# Mutating a minibinder against an Actinomycetes peptidase

The binder covered a surface of this Actinomycetes peptidase where an exposed strand edge ran beside a helical face, with hydrophobic side chains in the middle and charged ones around the rim. All structures and binding outcomes described here were computed, not measured.

Target sequence: MRRSRAQRFDDLVIASIERLTREWREQLAKIEFAVEDVPTLDDWTHDWVPLARAFASTGPLPARIVIFRRPIETRAISVQGLRELVNDVVVEQIAEMFGVEPEDVDPSYGKNH

Starting minibinder, 64 residues: EEEEEEEESPGERPYRIITIVMEGGDSYLKVVDLATDLETGNTRVLKERTILVYSAEEERRRRQ

Computed backbone of the complex, before any changes:
């Protein structure tokens, strides 16, 4: 059956998270992941559109990582490039939140170069 | 254009929430599709699905 472009993107994000659950499932369970089409003005930096944002937990609100679909799709040139970029973005946000290097989260990180 | 589904509800903003749920040694991803009404700010659930991503039973079998 046909998948929408958004559903295909979601599947890539899911695949990236799934690969990490074997080692990190207890830590990842404390994070809420979101996929949104575009960032809001509050998400921007001055000169460029973010690919993702991370928010530390605040009071009753859990830690949150938001992945922005359209900016990521615009940056990727190929289907394989899209998969690799999604994985890199997800891994980078998790690593930053945990205070570790991306390779500590995912040993395959950066293998696309 | 096969990508038209991205604008299926012009008065609404779609997004997805993905969380990890752990139950009985197993882990799942719960994926909830949502839409926010741009006029009211109200959010409605479009669909939910649950995906097994870690099975304690399968992991135990692999280690034997």
């Amino acid at each position: 059956m046909r998948r929408s472009r958004a559903q295909r993107f979601d599947d890539l994000v899911i695949a990236s998270i799934e690969r990490l659950t074997r080692e990190w499932r207890e830590q990842l369970a404390k994070i809420e992941f979101a996929v949104e089409d575009v960032p809001t003005l509050d998400d921007w930096t001055h000169d460029w559109v973010p690919l993702a944002r991370a928010f530390a937990s605040t009071g009753p609100l859990p830690a949150r990582i938001v992945i922005f679909r359209r900016p990521i799709e615009t940056r990727a040139i190929s289907v394989q490039g899209l998969r690799e970029l999604v994985n890199d973005v997800v891994v980078e946000q998790i690593a930053e939140m945990f205070g570790v290097e991306p390779e500590d989260v995912d040993p395959s990180y950066g293998k696309n170069h | 254009e096969e990508e038209e589904e991205e604008e299926e509800s012009p008065g609404e903003r779609p997004y997805r929430i993905i969380t990890i749920v752990m139950e009985g040694g197993d882990s799942y991803l719960k994926v909830v599709d949502l839409a926010t009404d741009l006029e009211t700010g109200n959010t409605r659930v479009l669909k939910e699905r649950t995906i097994l991503v870690y099975s304690a039973e399968e992991e135990r079998r692999r280690r034997q």

The binder's first strand paired with the target's strand edge, Arg16 and Ile18 making backbone hydrogen bonds to target Val35 and Phe33. Its second and third strands lay across the helical face, from target Asp10 to Arg25. An acidic N-terminal loop and a C-terminal helix flanked this sheet.

## The acidic loop and the charged rim

Trial 1 combined Glu2→Asp, Glu3→Lys, Glu6→Ala and Glu59→Ala, and computed binding went down. Salt bridges from loop residue Glu3 to target Arg5 and from helix residue Glu59 to target Arg22 disappeared, while positions 2 and 6 had little contact to lose. Binder Arg16 also lost its bridge to target Asp37 and its packing against Val35. Reduced charge pairing was a plausible cause, and the starting sequence remained the working design.

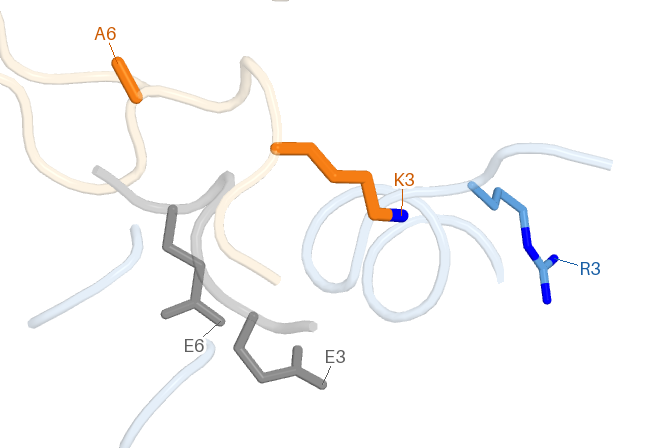
Glu6→Ala and Glu3→Lys near target Arg3, with the old binder laid onto the new pose, old side chains in gray, new ones in orange and the target's in blue. Here and below, any dashes link polar atoms that lie close in one sampled model; some don't hold up in repeat predictions, and the text doesn't count them.

In trial 2, Glu1→Asp with Asp33→Arg was predicted to improve binding. Glu1 had only grazed target Arg5, whereas Asp1 formed a salt bridge with it. On the second strand, Asp33 had sat near target Asp10. Arg33 made no lasting contact, so any benefit there probably came from relieving repulsion between the acids. Both mutations entered the working design, their separate contributions unknown.

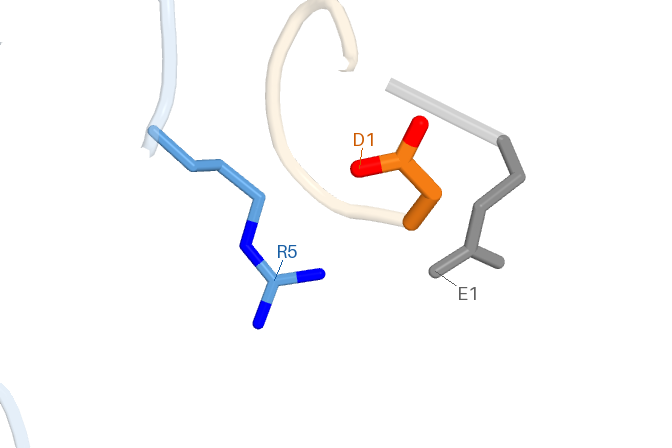
Glu1→Asp beside target Arg5, with the old binder laid onto the new pose.

Trial 3 paired Tyr54→Phe with Glu59→Lys, and the predicted effect was strongly negative. Tyr54, on the third strand, had rested against target Arg22 and Arg25, but Phe54 held neither. Lys59 gave up the glutamate's packing and salt bridge with target Arg22 and merely brushed Glu18. A positive charge facing these arginines may have loosened this whole end of the interface.

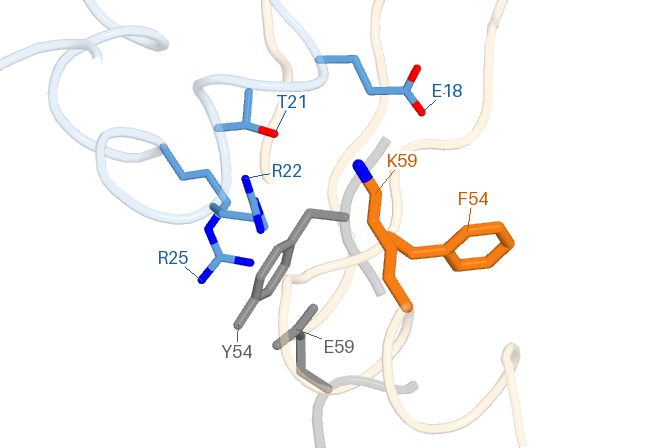
Tyr54→Phe and Glu59→Lys with target Glu18, Thr21, Arg22 and Arg25.

## The pairing strand and the face of the sheet

With Glu8→Arg and Tyr15→Trp, trial 4 was predicted to bind far worse. Loop residue Glu8 had made no stable contact, and Tyr15 on the first strand had leaned on target Glu36. The variant could not be placed reliably on the target, and the old contacts did not explain so large a loss.

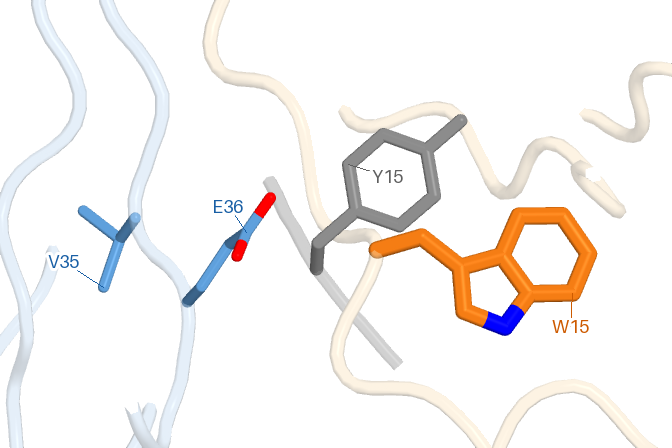
Tyr15→Trp with target Val35 and Glu36.

Trial 5 introduced Glu4→Ser, Leu29→Trp, Arg49→Leu and Arg62→Ala. Computed binding fell sharply, leaving no trustworthy model of the complex. Glu4 and Arg49 had formed salt bridges with target Arg2 and Asp11, Arg62 had lain against target Arg22, and Leu29 had covered target Ile14 and Ile17. Tryptophan may have been too bulky for that central patch, although the lost bridges could have mattered as much.

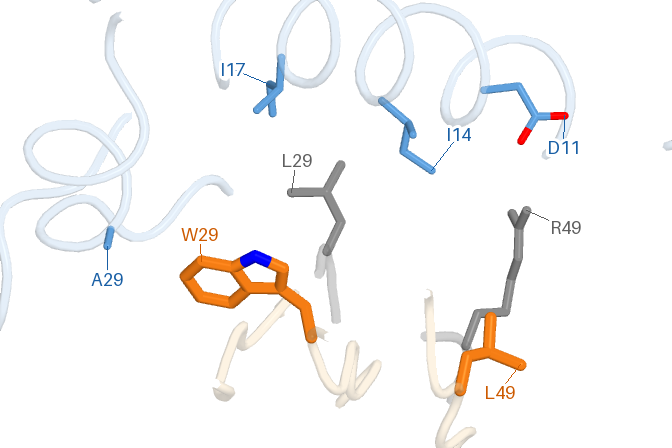
Leu29→Trp and Arg49→Leu laid onto the earlier pose, with target Asp11, Ile14, Ile17 and Ala29.

Asp1→Ile, Glu4→Arg, Tyr15→Trp and Ile18→Asn, in trial 6, were computed to be highly unfavorable. Again no dependable binding geometry emerged. The two acids had paired with target Arg5 and Arg2, Tyr15 had contacted target Glu36, and Ile18 had hydrogen-bonded to the backbone of target Phe33. Asparagine is polar and favors strands less than isoleucine does, so it may have disturbed the strand pairing.

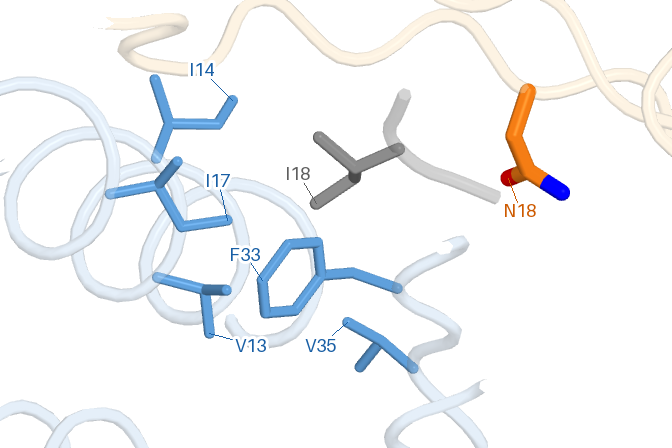
Ile18→Asn laid onto the earlier pose, with target Val13, Ile14, Ile17, Phe33 and Val35.

Trial 7 made Tyr15→Trp, Ile17→Leu, Ser27→Ala and Tyr54→Phe, and computed binding went up. Trp15 reached target Ala34 as well as Glu36, while Leu17 kept target Glu32 and let go of Ala34. Ala27 settled against target Arg25, which serine had hardly reached, and Phe54 added target Thr21 to the contacts with Arg22 and Arg25. Elsewhere, binder Ile20 gained target Phe33, and binder Met22 lost target Glu26 and Ala29.

Better nonpolar packing, partly on the carbon stems of charged side chains, was the likely reason, and all four mutations joined the working design. Trp15 and Phe54 had both appeared in variants predicted to bind far worse, so their company evidently mattered.

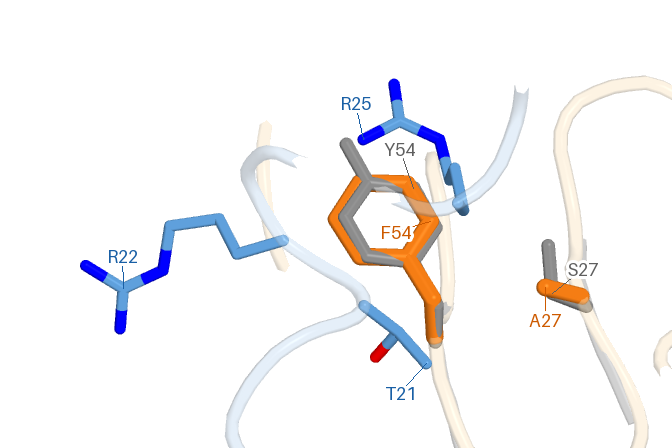
Tyr54→Phe and Ser27→Ala with target Thr21, Arg22 and Arg25.

Trial 8 tested Glu2→Gln, Glu4→Arg, Arg13→Phe and Leu29→Met, which left computed binding about the same. The loop positions had little contact before or after. Phe13 lost the arginine's salt bridge to target Glu36, while Met29 retained target Ile14 and Ile17 and added Glu18. A flexible hydrophobic side chain apparently fitted this patch, though gains and losses may have cancelled. Nothing was carried forward.

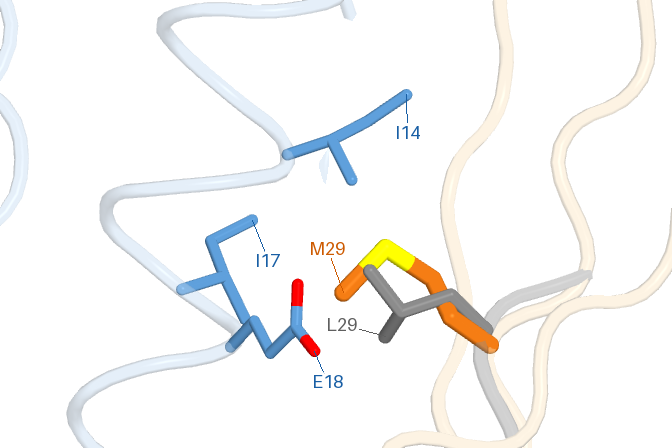
Leu29→Met with target Ile14, Ile17 and Glu18.

The predicted effect of Glu8→Arg and Ile20→Val in trial 9 was neutral, and neither was kept. Position 8 stayed clear of the target. On the first strand, Ile20 had touched target Ile17, Leu28, Ala29 and Phe33. The shorter valine held only target Leu28 and Ala29, which seemed to suffice.

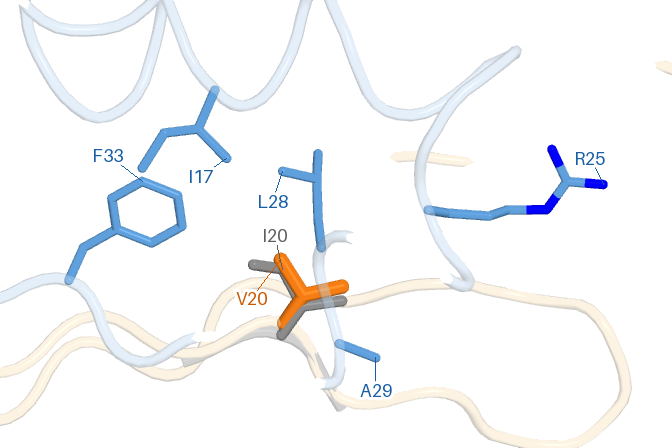
Ile20→Val with target Ile17, Arg25, Leu28, Ala29 and Phe33.

## Around target Arg22 and Asp10

Trial 10, Leu46→Pro with Glu59→Asp, was predicted to impair binding. Asp59 formed a salt bridge with target Arg22, against which Glu59 had simply packed, and position 46 made no persistent contact in either form. These contacts did not account for the decline. Proline lacks a backbone amide hydrogen and may have distorted the binder's third strand.

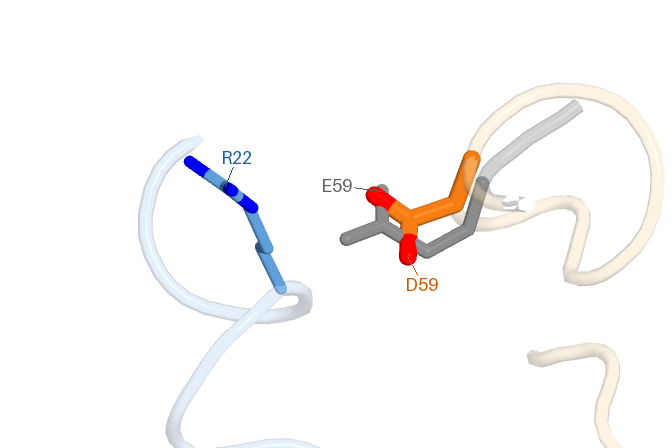
Glu59→Asp beside target Arg22.

In trial 11, Arg16→Ala, Ile20→Arg, Val31→Ile and Phe54→Trp sent computed binding far down. Arg16 had bridged to target Asp10 and Asp37 and packed against Asp10 and Val35, but alanine kept only the backbone hydrogen bond. Arg20 retained just target Ala29 from its hydrophobic site, Trp54 lost target Arg22, and Ile31 met target Ile14 as valine had. A new bridge from binder Arg33 to target Asp10 did not make up the difference. Removing a well-paired charge while adding one at a nonpolar site probably did much of the damage.

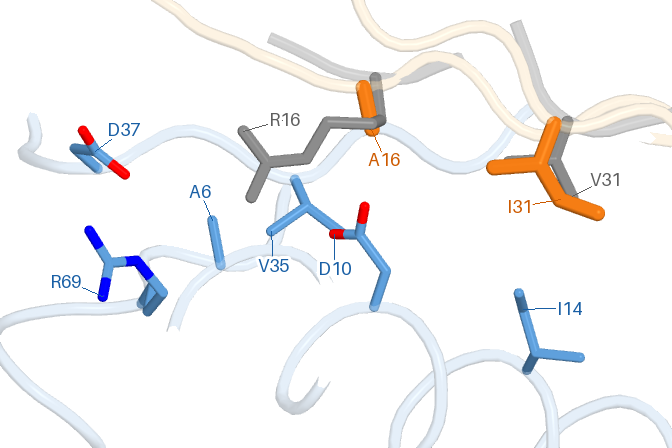
Arg16→Ala and Val31→Ile with target Asp10, Ile14, Val35, Asp37 and Arg69.

Trial 12 carried Glu3→Gln, Pro14→Asp, Arg16→Leu and Val53→Leu, and was predicted to bind much worse. Leu16 preserved the packing and backbone bond but lost the bridges to target Asp10 and Asp37, while binder Asp14 brought a like charge near the latter. Leu53 still lay on target Glu18 and Thr21, without the backbone hydrogen bond to Thr21. Position 3 had little contact either way. Nonpolar bulk seemed a poor substitute for arginine at this acidic patch, though position 16 was never changed alone.

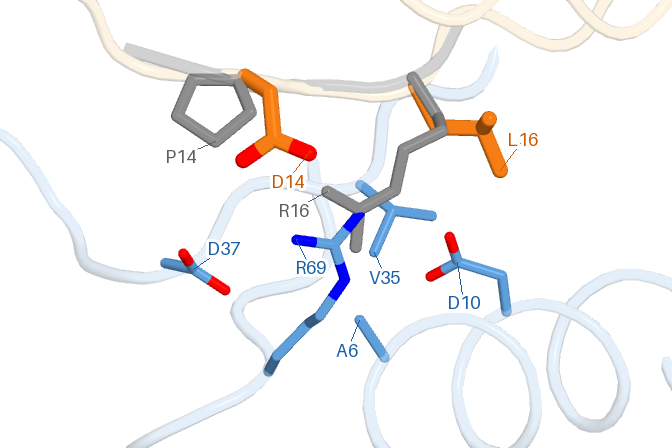
Arg16→Leu and Pro14→Asp with target Ala6, Asp10, Val35, Asp37 and Arg69.

## The periphery

Glu8→Arg and Glu23→Asp made no appreciable difference to computed binding in trial 13. Neither position engaged the target before or after, which fitted the result, and the working design stood.

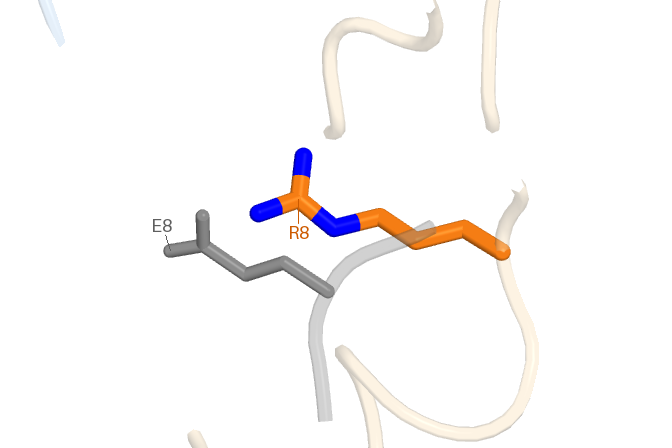
Glu8→Arg, with the old binder laid onto the new pose and no target residue near enough to draw.

Trial 14 joined Glu8→Arg to Glu59→Asp and was computed to be neutral, so neither was adopted. Arg8 remained free of the target, and Asp59 again replaced packing against target Arg22 with a salt bridge. This tolerance of aspartate pointed to proline as the likelier problem in trial 10.

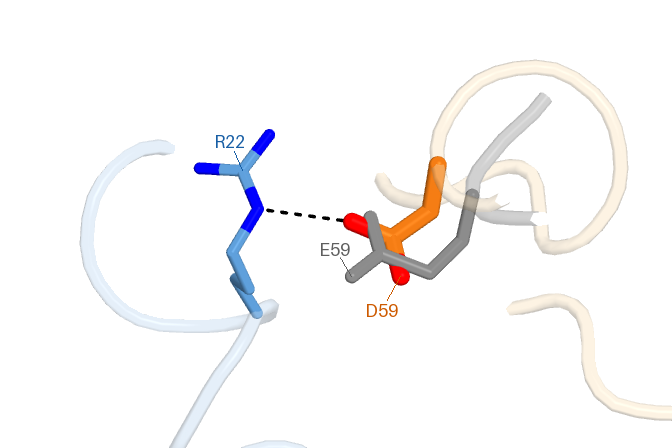
Glu59→Asp with target Arg22.

## The site at target Leu28 and Ala29

With Ile20→Val and Glu59→Asp, trial 15 was predicted to bind about as well as the working design, which was retained. Val20 again kept target Leu28 and Ala29 while losing Ile17 and Phe33. Asp59 bridged to target Arg22, and binder Glu4 to target Arg2. Such peripheral salt bridges may add little because water competes for the charges.

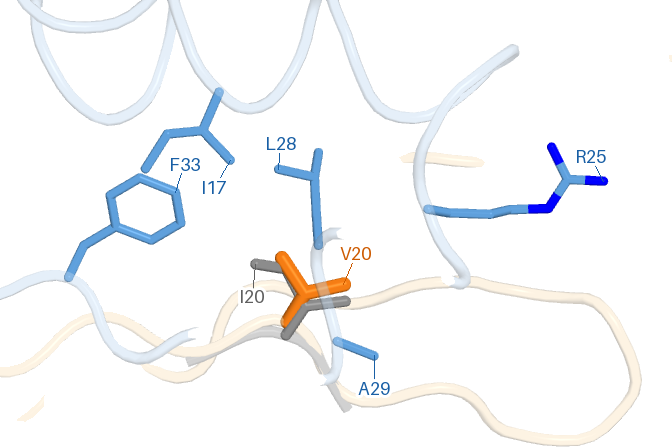
Ile20→Val among target Ile17, Arg25, Leu28, Ala29 and Phe33.

Trial 16 combined Glu3→Leu, Glu6→Lys, Ile20→Leu and Phe54→Leu, and computed binding held roughly level. The loop lost only glancing contacts with target Ser4. Leu20 kept target Leu28 and Ala29, exchanging Ile17 and Phe33 for Thr21 and Arg25. Leu54 covered target Thr21, Arg22 and Arg25 as phenylalanine had, suggesting that an aromatic ring was not essential. These mutations were not kept.

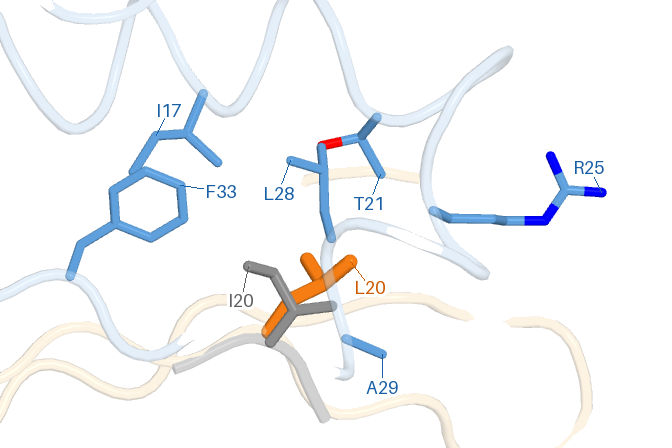
Ile20→Leu with target Ile17, Thr21, Arg25, Leu28, Ala29 and Phe33.

## The whole interface

The best design was that of trial 7, predicted to bind far better than the start, with a confidently modelled interface. It carried Glu1→Asp and Asp33→Arg from trial 2, plus Tyr15→Trp, Ile17→Leu, Ser27→Ala and Tyr54→Phe.

Final sequence: DEEEEEEESPGERPWRLITIVMEGGDAYLKVVRLATDLETGNTRVLKERTILVFSAEEERRRRQ

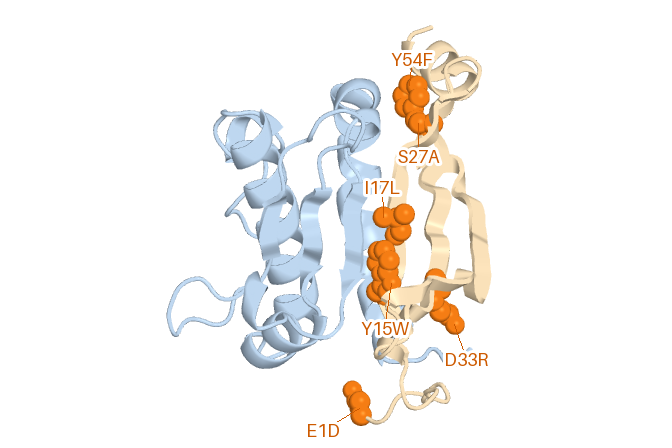
The final complex, with the target in pale blue, the binder in pale orange and side chains that differ from the start as orange spheres.

The predictions favored a binder that paired with the target's strand edge through positions 16 and 18 and laid nonpolar side chains over the helical face. Leucine or methionine at 29, with Val31 and Ile51, covered the area around target Ile14. Isoleucine, valine or leucine at 20 suited target Leu28 and Ala29. Val53 and phenylalanine or leucine at 54 covered the stretch around target Thr21, and Trp15, Leu17, Ala27 and Phe54 were favored as a group.

At the rim, the predictions favored Arg16 between target Asp10 and Asp37, with Arg49 facing target Asp11 and an acid at 59 near target Arg22. The things to avoid, all inferred from combined mutations, were acids at 14 or 33 beside the target's aspartates, loss of Arg16 or of the acid at 59, polar or charged side chains at 18 and 20, a very bulky residue at 29, and proline within the third strand.